# Fitting a minibinder to the β-sheet of ribosomal protein bS6

An exposed β-sheet poses a mixed chemical problem. On this one, aromatic and aliphatic side chains lie among charged ones, so a binder has to cover nonpolar surface without leaving polar groups stripped of water and unpaired. The target was bS6, a protein of the bacterial small ribosomal subunit, and the binder was a 94-residue miniprotein.

Target sequence: MNTYELTLLFPDGKDAKEKTRVVKMIEDFVKKHKGSLLKTESWGTKNLAYPIKKQVTAEYEHFVLSLESTDQPELERFLSLDEYLLRYLVVRV

Starting binder: NNRAERREIELPSGAEIIINLKDPSSVIRAKTFLLFYAKDLKDNPELKVSPKAIKRLESAVKALGKANEEGKDLNKIIDELIDILKEIEKEINQ

The predicted pose of the binder on its target:
């Protein structure tokens, strides 16, 4: 079990249902792999230094989770394929 | 003492990141914003920032996060980050 910080950037104010879907996918993934979602925190809307998919702002959501190191790459794979998410960052703590 | 409690990091984009040295959460946010900035540099090759400079930035940012977790003094690492970002700005403006 390792602790990871996961930060997600969503389109600002576009589709709350899609944001909820992605967050639920993370919760379900963590539960399926016997990890834990330790903390969730909204950092609100921030300006982007450079546009992403023509967006100049994004909603930041921050998570702290525990997963086996062998499971973390599969979570990243799901995040990298998501059509709504602008960007993600995973950092091992 | 303002210097002992607050540090400011200006990105080449003009954005400013504020670190409250008495608030570890502000360090976590700064770390995250700087790592996203490093990714921005990778995703915008027209800026012509060298992979070496980006790697130096990423390494210093991760060191900041680790020092924060360990309760260590952050000032030297923040100074290094500022120097690295100035070097990146020079690359962008060349």
């Amino acid at each position: 079990m390792n602790t990871y910080e996961l930060t997600l950037l969503f389109p600002d104010g576009k589709d709350a249902k899609e944001k909820t879907r992605v967050v639920k996918m993370i919760e379900d993934f963590v539960k399926k792999h016997k990890g834990s979602l330790l903390k969730t925190e909204s950092w609100g809307t921030k300006n982007l230094a450079y546009p992403i998919k023509k967006q100049v702002t994004a909603e930041y959501e921050h998570f702290v989770l525990s997963l086996e190191s062998t499971d973390q790459p599969e979570l990243e794979r799901f995040l990298s394929l998501d059509e709504y998410l602008l960007r993600y960052l995973v950092v091992r703590v | 003492n303002n210097r002992a409690e607050r540090r400011e990091i200006e990105l080449p984009s003009g954005a400013e990141i504020i670190i409250n040295l008495k608030d570890p959460s502000s360090v976590i946010r700064a770390k995250t914003f700087l790592l996203f900035y490093a990714k921005d540099l990778k995703d915008n090759p027209e800026l012509k920032v060298s992979p070496k400079a980006i790697k130096r930035l990423e390494s210093a940012v991760k060191a900041l996060g680790k020092a924060n977790e360990e309760g260590k003094d952050l000032n030297k690492i923040i100074d290094e980050l500022i120097d690295i970002l100035k070097e990146i700005e020079k690359e962008i403006n060349q």

All structures were predicted, and each outcome came from comparing computed interfaces, not from measurement. Every variant was built on and judged against the working design, meaning the best sequence up to that point.

## The first helix and its surroundings

Phe36Met was predicted to be severely damaging. In the starting design, this ring on the binder's first helix lay against target Thr7, Leu9, Tyr60, Arg87, Tyr88 and Leu89. With methionine, the binder could not be placed reliably. A slim, flexible chain probably could not fill a patch suited to a broad ring.

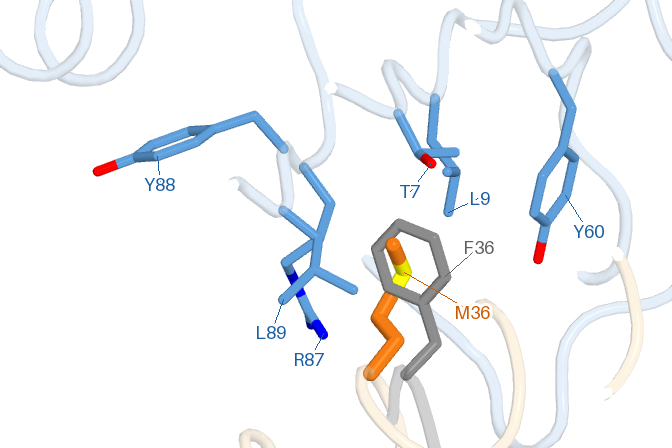
Phe36Met beside target Thr7, Leu9, Tyr60, Arg87, Tyr88 and Leu89, with the old side chain gray, the new one orange and target residues blue. Dashes in these pictures mark polar contacts in a single prediction; some don't hold up in repeat predictions, and the text doesn't count them.

Asp43Ser gave a far poorer predicted binder. The aspartate, further along the same helix, had formed a salt bridge with target Arg87, and the variant had no dependable binding geometry. Serine is short and neutral, so loss of the charge pair was the likely cause.

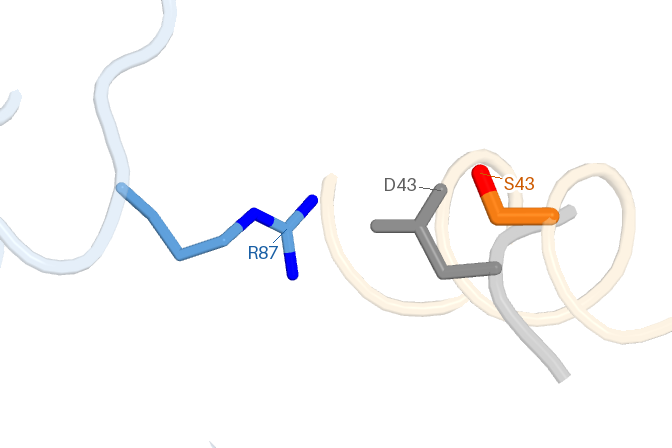
Asp43Ser with target Arg87.

Predicted affinity was much lower with Ile28Phe. The isoleucine, early in the first helix, had only grazed target Glu5, Trp43 and His62. The variant's placement was too uncertain to interpret, though a rigid ring may have needed more room than this edge offered.

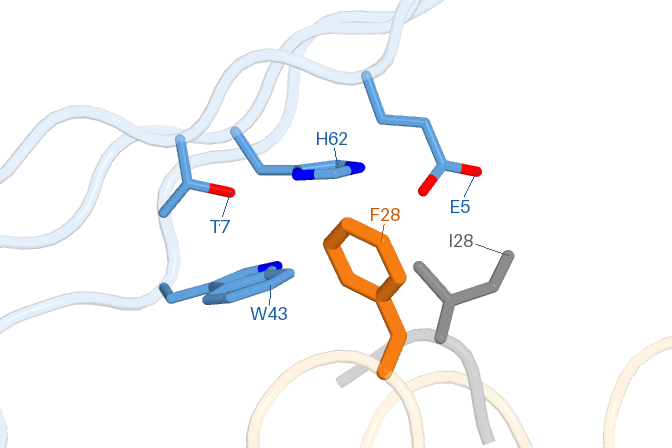
Ile28Phe with target Glu5, Thr7, Trp43 and His62.

Ile92Phe, on the third helix, was expected to reduce affinity sharply. Isoleucine had made only glancing contact with target Tyr50, yet no credible complex emerged with phenylalanine. That marginal contact did not explain so large an effect.

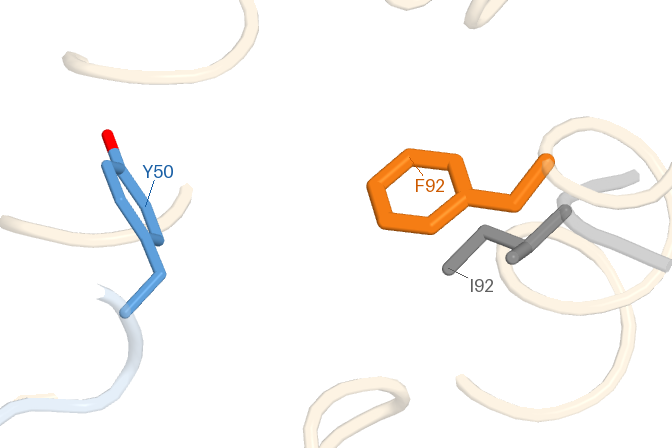
Ile92Phe with target Tyr50.

The pair Ile28Glu/Phe33Ile was predicted to be highly damaging. Binder Phe33 had rested on target Trp43 and Tyr60, and the variant's docking was unresolved. Either the missing ring or a new carboxylate near target Glu5 could have been responsible. The starting sequence remained the working design.

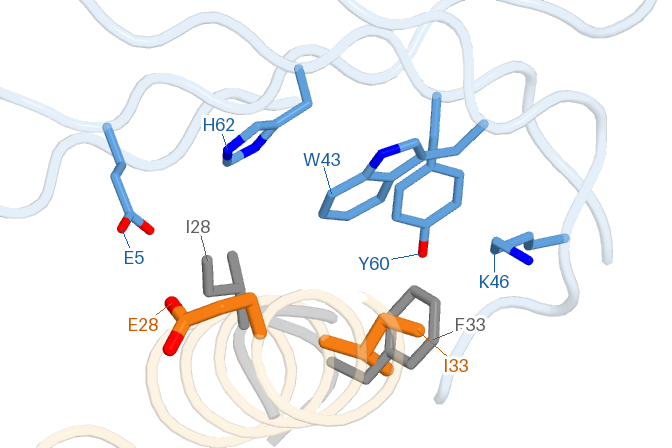
Ile28Glu/Phe33Ile with target Glu5, Trp43, Lys46, Tyr60 and His62.

## The target's C-terminus

Glu69Arg was predicted to be advantageous and entered the working design. From the binder's second helix, both glutamate and arginine leaned on target Val93, so the contacts did not account for the gain. Val93 ends the target chain, and a positive side chain may have suited the terminal carboxylate better than a negative one.

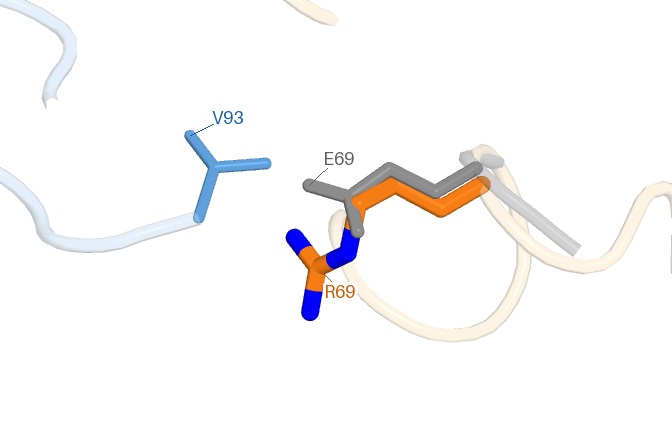
Glu69Arg with target Val93.

## The patch around target Trp43 and Tyr60

Thr32Leu/Phe33Ile lowered predicted affinity greatly. In the working design, binder Thr32 sat against target Thr7 and Trp43, while binder Phe33 met target Trp43, Lys46 and Tyr60. No trustworthy arrangement was found for the variant. Enlarging one residue and shrinking its neighbor plausibly spoiled the fit, but their effects could not be separated.

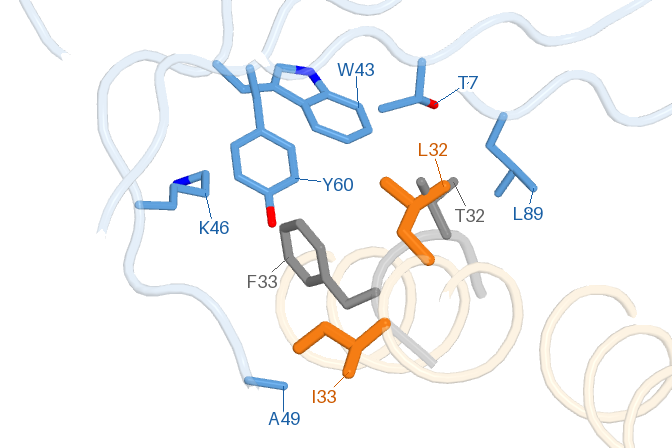
Thr32Leu/Phe33Ile with target Thr7, Trp43, Lys46, Ala49, Tyr60 and Leu89.

On its own, Phe33Trp made a much poorer predicted binder. Tryptophan still reached target Lys46 and Tyr60 but lost the contact with target Trp43. Aromatic character was apparently not enough, and the size and shape of the ring seemed to matter too.

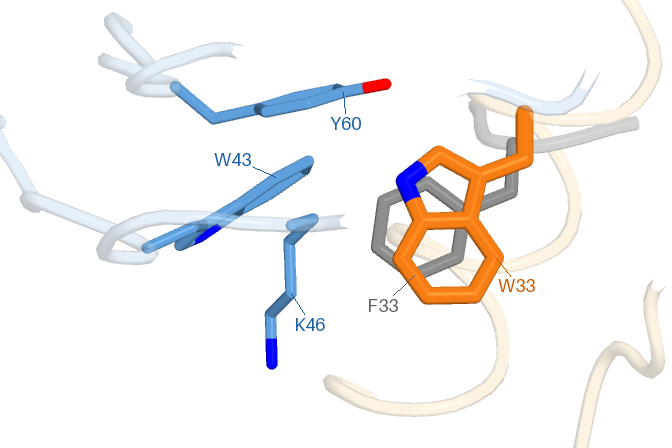
Phe33Trp with target Trp43, Lys46 and Tyr60.

## The target loop at Ala49 and Tyr50

Ala15Gln was expected to enhance affinity and was carried forward. Alanine, on the binder's second strand, had made no consistent contact. Glutamine hydrogen-bonded to the backbone of target Asn47 and Ala49 and also lay against Ala49. Its length probably let the amide reach main-chain groups that a methyl group could neither touch nor pair with.

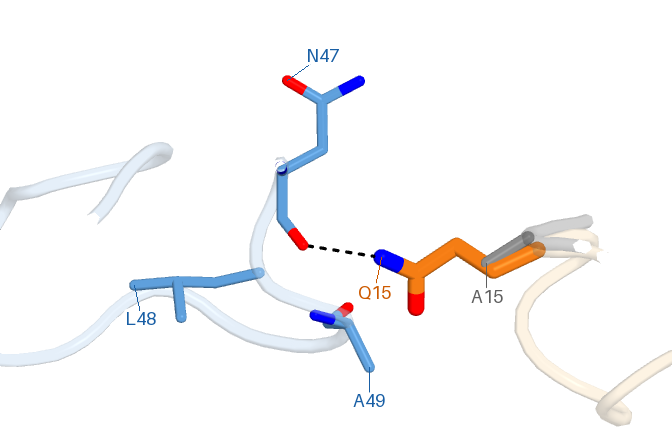
Ala15Gln with target Asn47, Leu48 and Ala49.

With Asn44Asp, predicted affinity fell. This binder loop residue lost its faint contact with target Tyr50. Elsewhere, binder Tyr37 gained a hydrogen bond to that tyrosine, but binder Lys39 came close to the like charge of target Arg87. The repulsion may have outweighed the new bond.

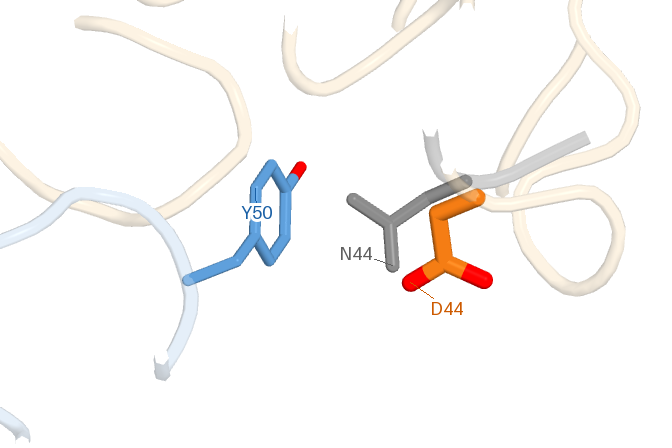
Asn44Asp with target Tyr50.

Ser13Ala/Leu47Arg, both in binder loops, was predicted to be damaging. Serine had rested on target Ala49, whereas alanine merely brushed target Asn47, Leu48 and Ala49. Arginine kept leucine's contact with target Tyr50, and binder Lys39 again approached target Arg87. Looser packing or charge repulsion could have contributed, and neither change was tested alone.

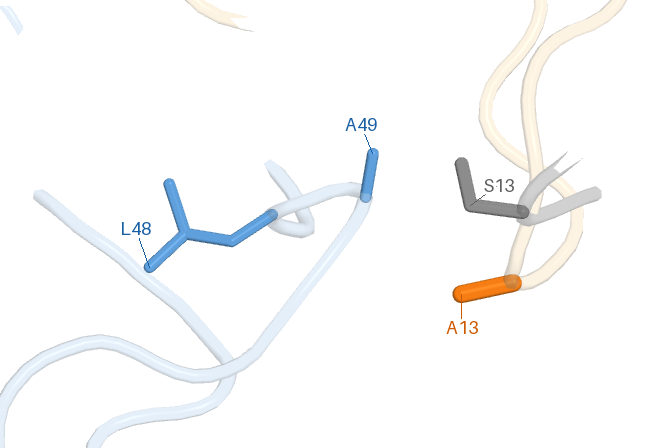
Ser13Ala with target Leu48 and Ala49, the earlier binder superimposed on the new pose.

## Target Arg87 and the adjoining sheet

Lys39Met yielded a better predicted binder and became part of the working design. Both side chains lay along target Arg87, but with methionine the backbone of binder Phe36 also gained a hydrogen bond to that arginine. Methionine likely preserved the packing of lysine's hydrocarbon stem while removing a positive charge from beside another.

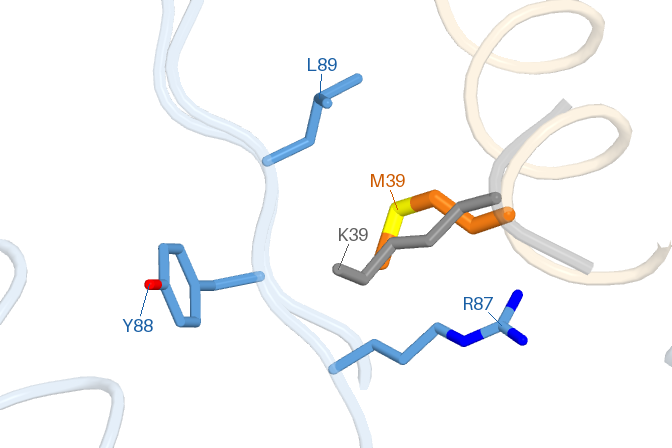
Lys39Met with target Arg87, Tyr88 and Leu89.

Phe33Trp/Met39Trp was expected to reduce affinity. Binder Trp39 kept the contact with target Arg87 and extended to target Leu89, while binder Trp33 again lost target Trp43. The earlier single change made position 33 the likelier culprit, leaving the value of tryptophan at 39 unsettled.

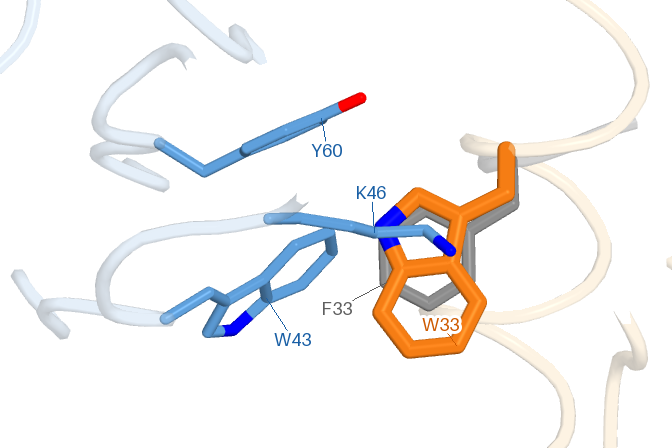
Phe33Trp with target Trp43, Lys46 and Tyr60.

Predicted affinity was lower for Asp40Tyr. This first-helix position still touched target Tyr50, but its salt bridge to target Arg87 was gone. So were the hydrogen bond from the binder's Phe36 backbone to Arg87 and the packing of binder Asn44 and Leu47 against Tyr50. The bulky, neutral ring seemed both to remove a charge pair and to unsettle its neighbors.

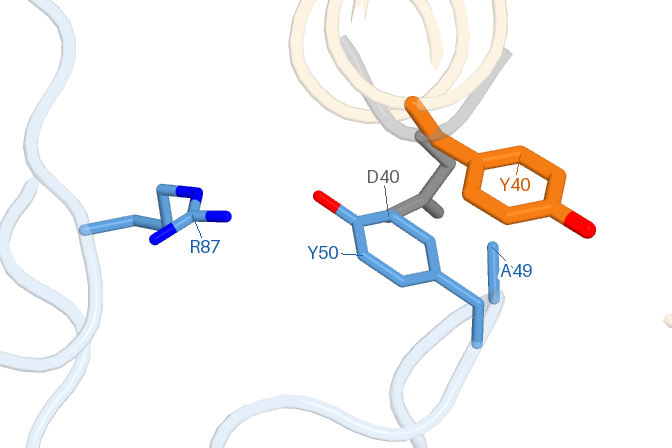
Asp40Tyr with target Ala49, Tyr50 and Arg87.

Phe36Tyr/Asp43Glu was predicted to be very damaging. The contacts offered no clear reason: tyrosine retained those of phenylalanine and added hydrogen bonds to the backbone of target Thr7 and Leu89, and glutamate still paired with target Arg87. Burying a hydroxyl or accommodating a longer acid might have cost more than the new bonds returned.

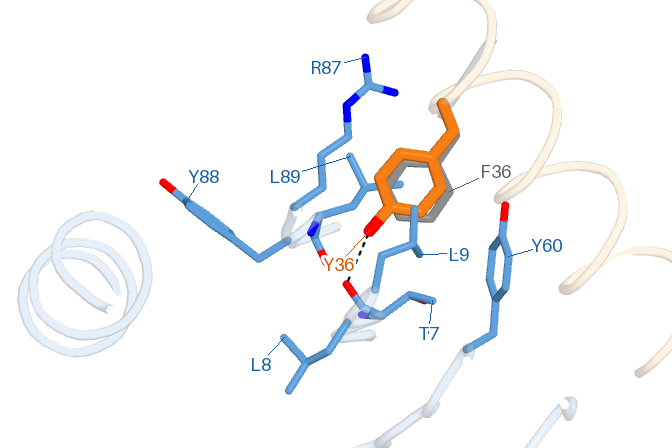
Phe36Tyr with target Thr7, Leu8, Leu9, Tyr60, Arg87, Tyr88 and Leu89.

Met39Glu/Arg69Phe produced a far poorer predicted binder. Glutamate scarcely reached target Arg87, despite their opposite charges, where methionine had lain against it. Phenylalanine stayed on target Val93 but lacked arginine's charge. Lost packing at one site, lost charge at the other, or both may have been to blame.

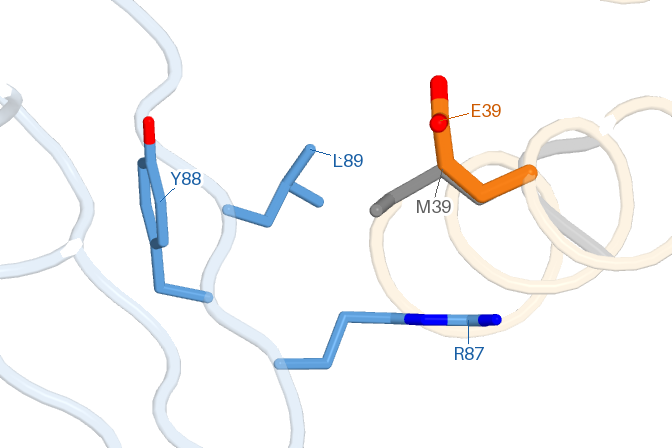
Met39Glu with target Arg87, Tyr88 and Leu89.

For Phe33Ile/Met39Gln, the expectation was reduced affinity. Isoleucine gave up the ring's contacts with target Trp43 and Tyr60 and only skimmed target Lys46, while glutamine remained against target Arg87. This pointed toward position 33, although a more polar residue at 39 might also have carried a cost.

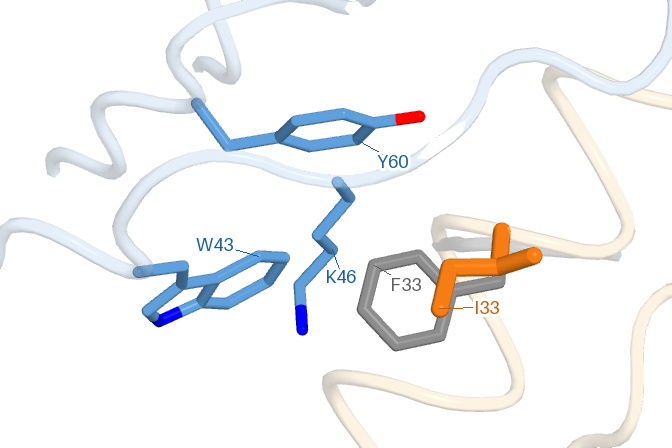
Phe33Ile with target Trp43, Lys46 and Tyr60.

## The rim near target Val91

Val61Ala/Lys62Leu, on the second helix, raised predicted affinity and was kept. Neither valine nor alanine at 61 touched the target consistently. Nor had lysine at 62, and leucine there came only into light contact with target Val91. So little contact hardly explained the gain, which may have reflected helix stability or packing within the binder and could not be assigned to either change.

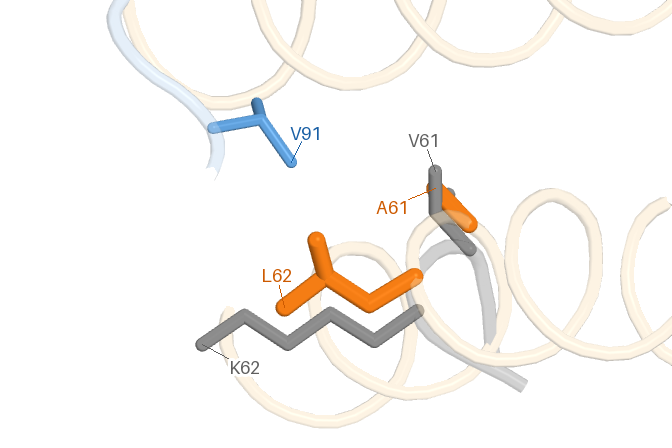
Val61Ala/Lys62Leu with target Val91.

## The interface as a whole

That last variant was the best overall and a far better predicted binder than the start. It carried Ala15Gln/Lys39Met/Val61Ala/Lys62Leu/Glu69Arg, and its interface was modelled with confidence.

Final binder: NNRAERREIELPSGQEIIINLKDPSSVIRAKTFLLFYAMDLKDNPELKVSPKAIKRLESAALALGKANREGKDLNKIIDELIDILKEIEKEINQ

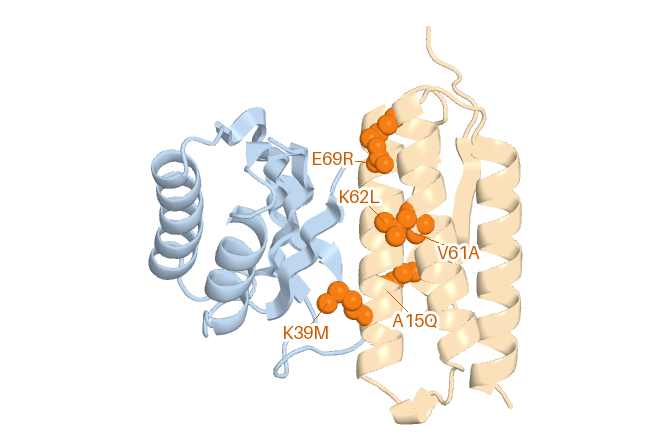
The final complex, with the target pale blue, the binder pale orange and side chains that differ from the start as orange spheres.

The predictions favored a helix laid across the sheet, with phenylalanine at binder positions 33 and 36. The first covered target Trp43, Lys46 and Tyr60, and the second occupied the patch around target Leu9, Tyr60 and Leu89. Around target Arg87, they favored aspartates at binder positions 40 and 43 for salt bridges, with a neutral, flexible methionine at 39 for packing. At the margins, they preferred a glutamine at 15 that could bond to the target backbone, arginine at 69 beside the target's C-terminus, and alanine and leucine together at 61 and 62.

They argued against replacing either central phenylalanine, even with another aromatic, although tyrosine at 36 and isoleucine at 33 were seen only alongside other changes. They also disfavored removing either aspartate's charge, placing a lysine beside target Arg87, and putting phenylalanine in place of the binder's peripheral isoleucines at 28 and 92.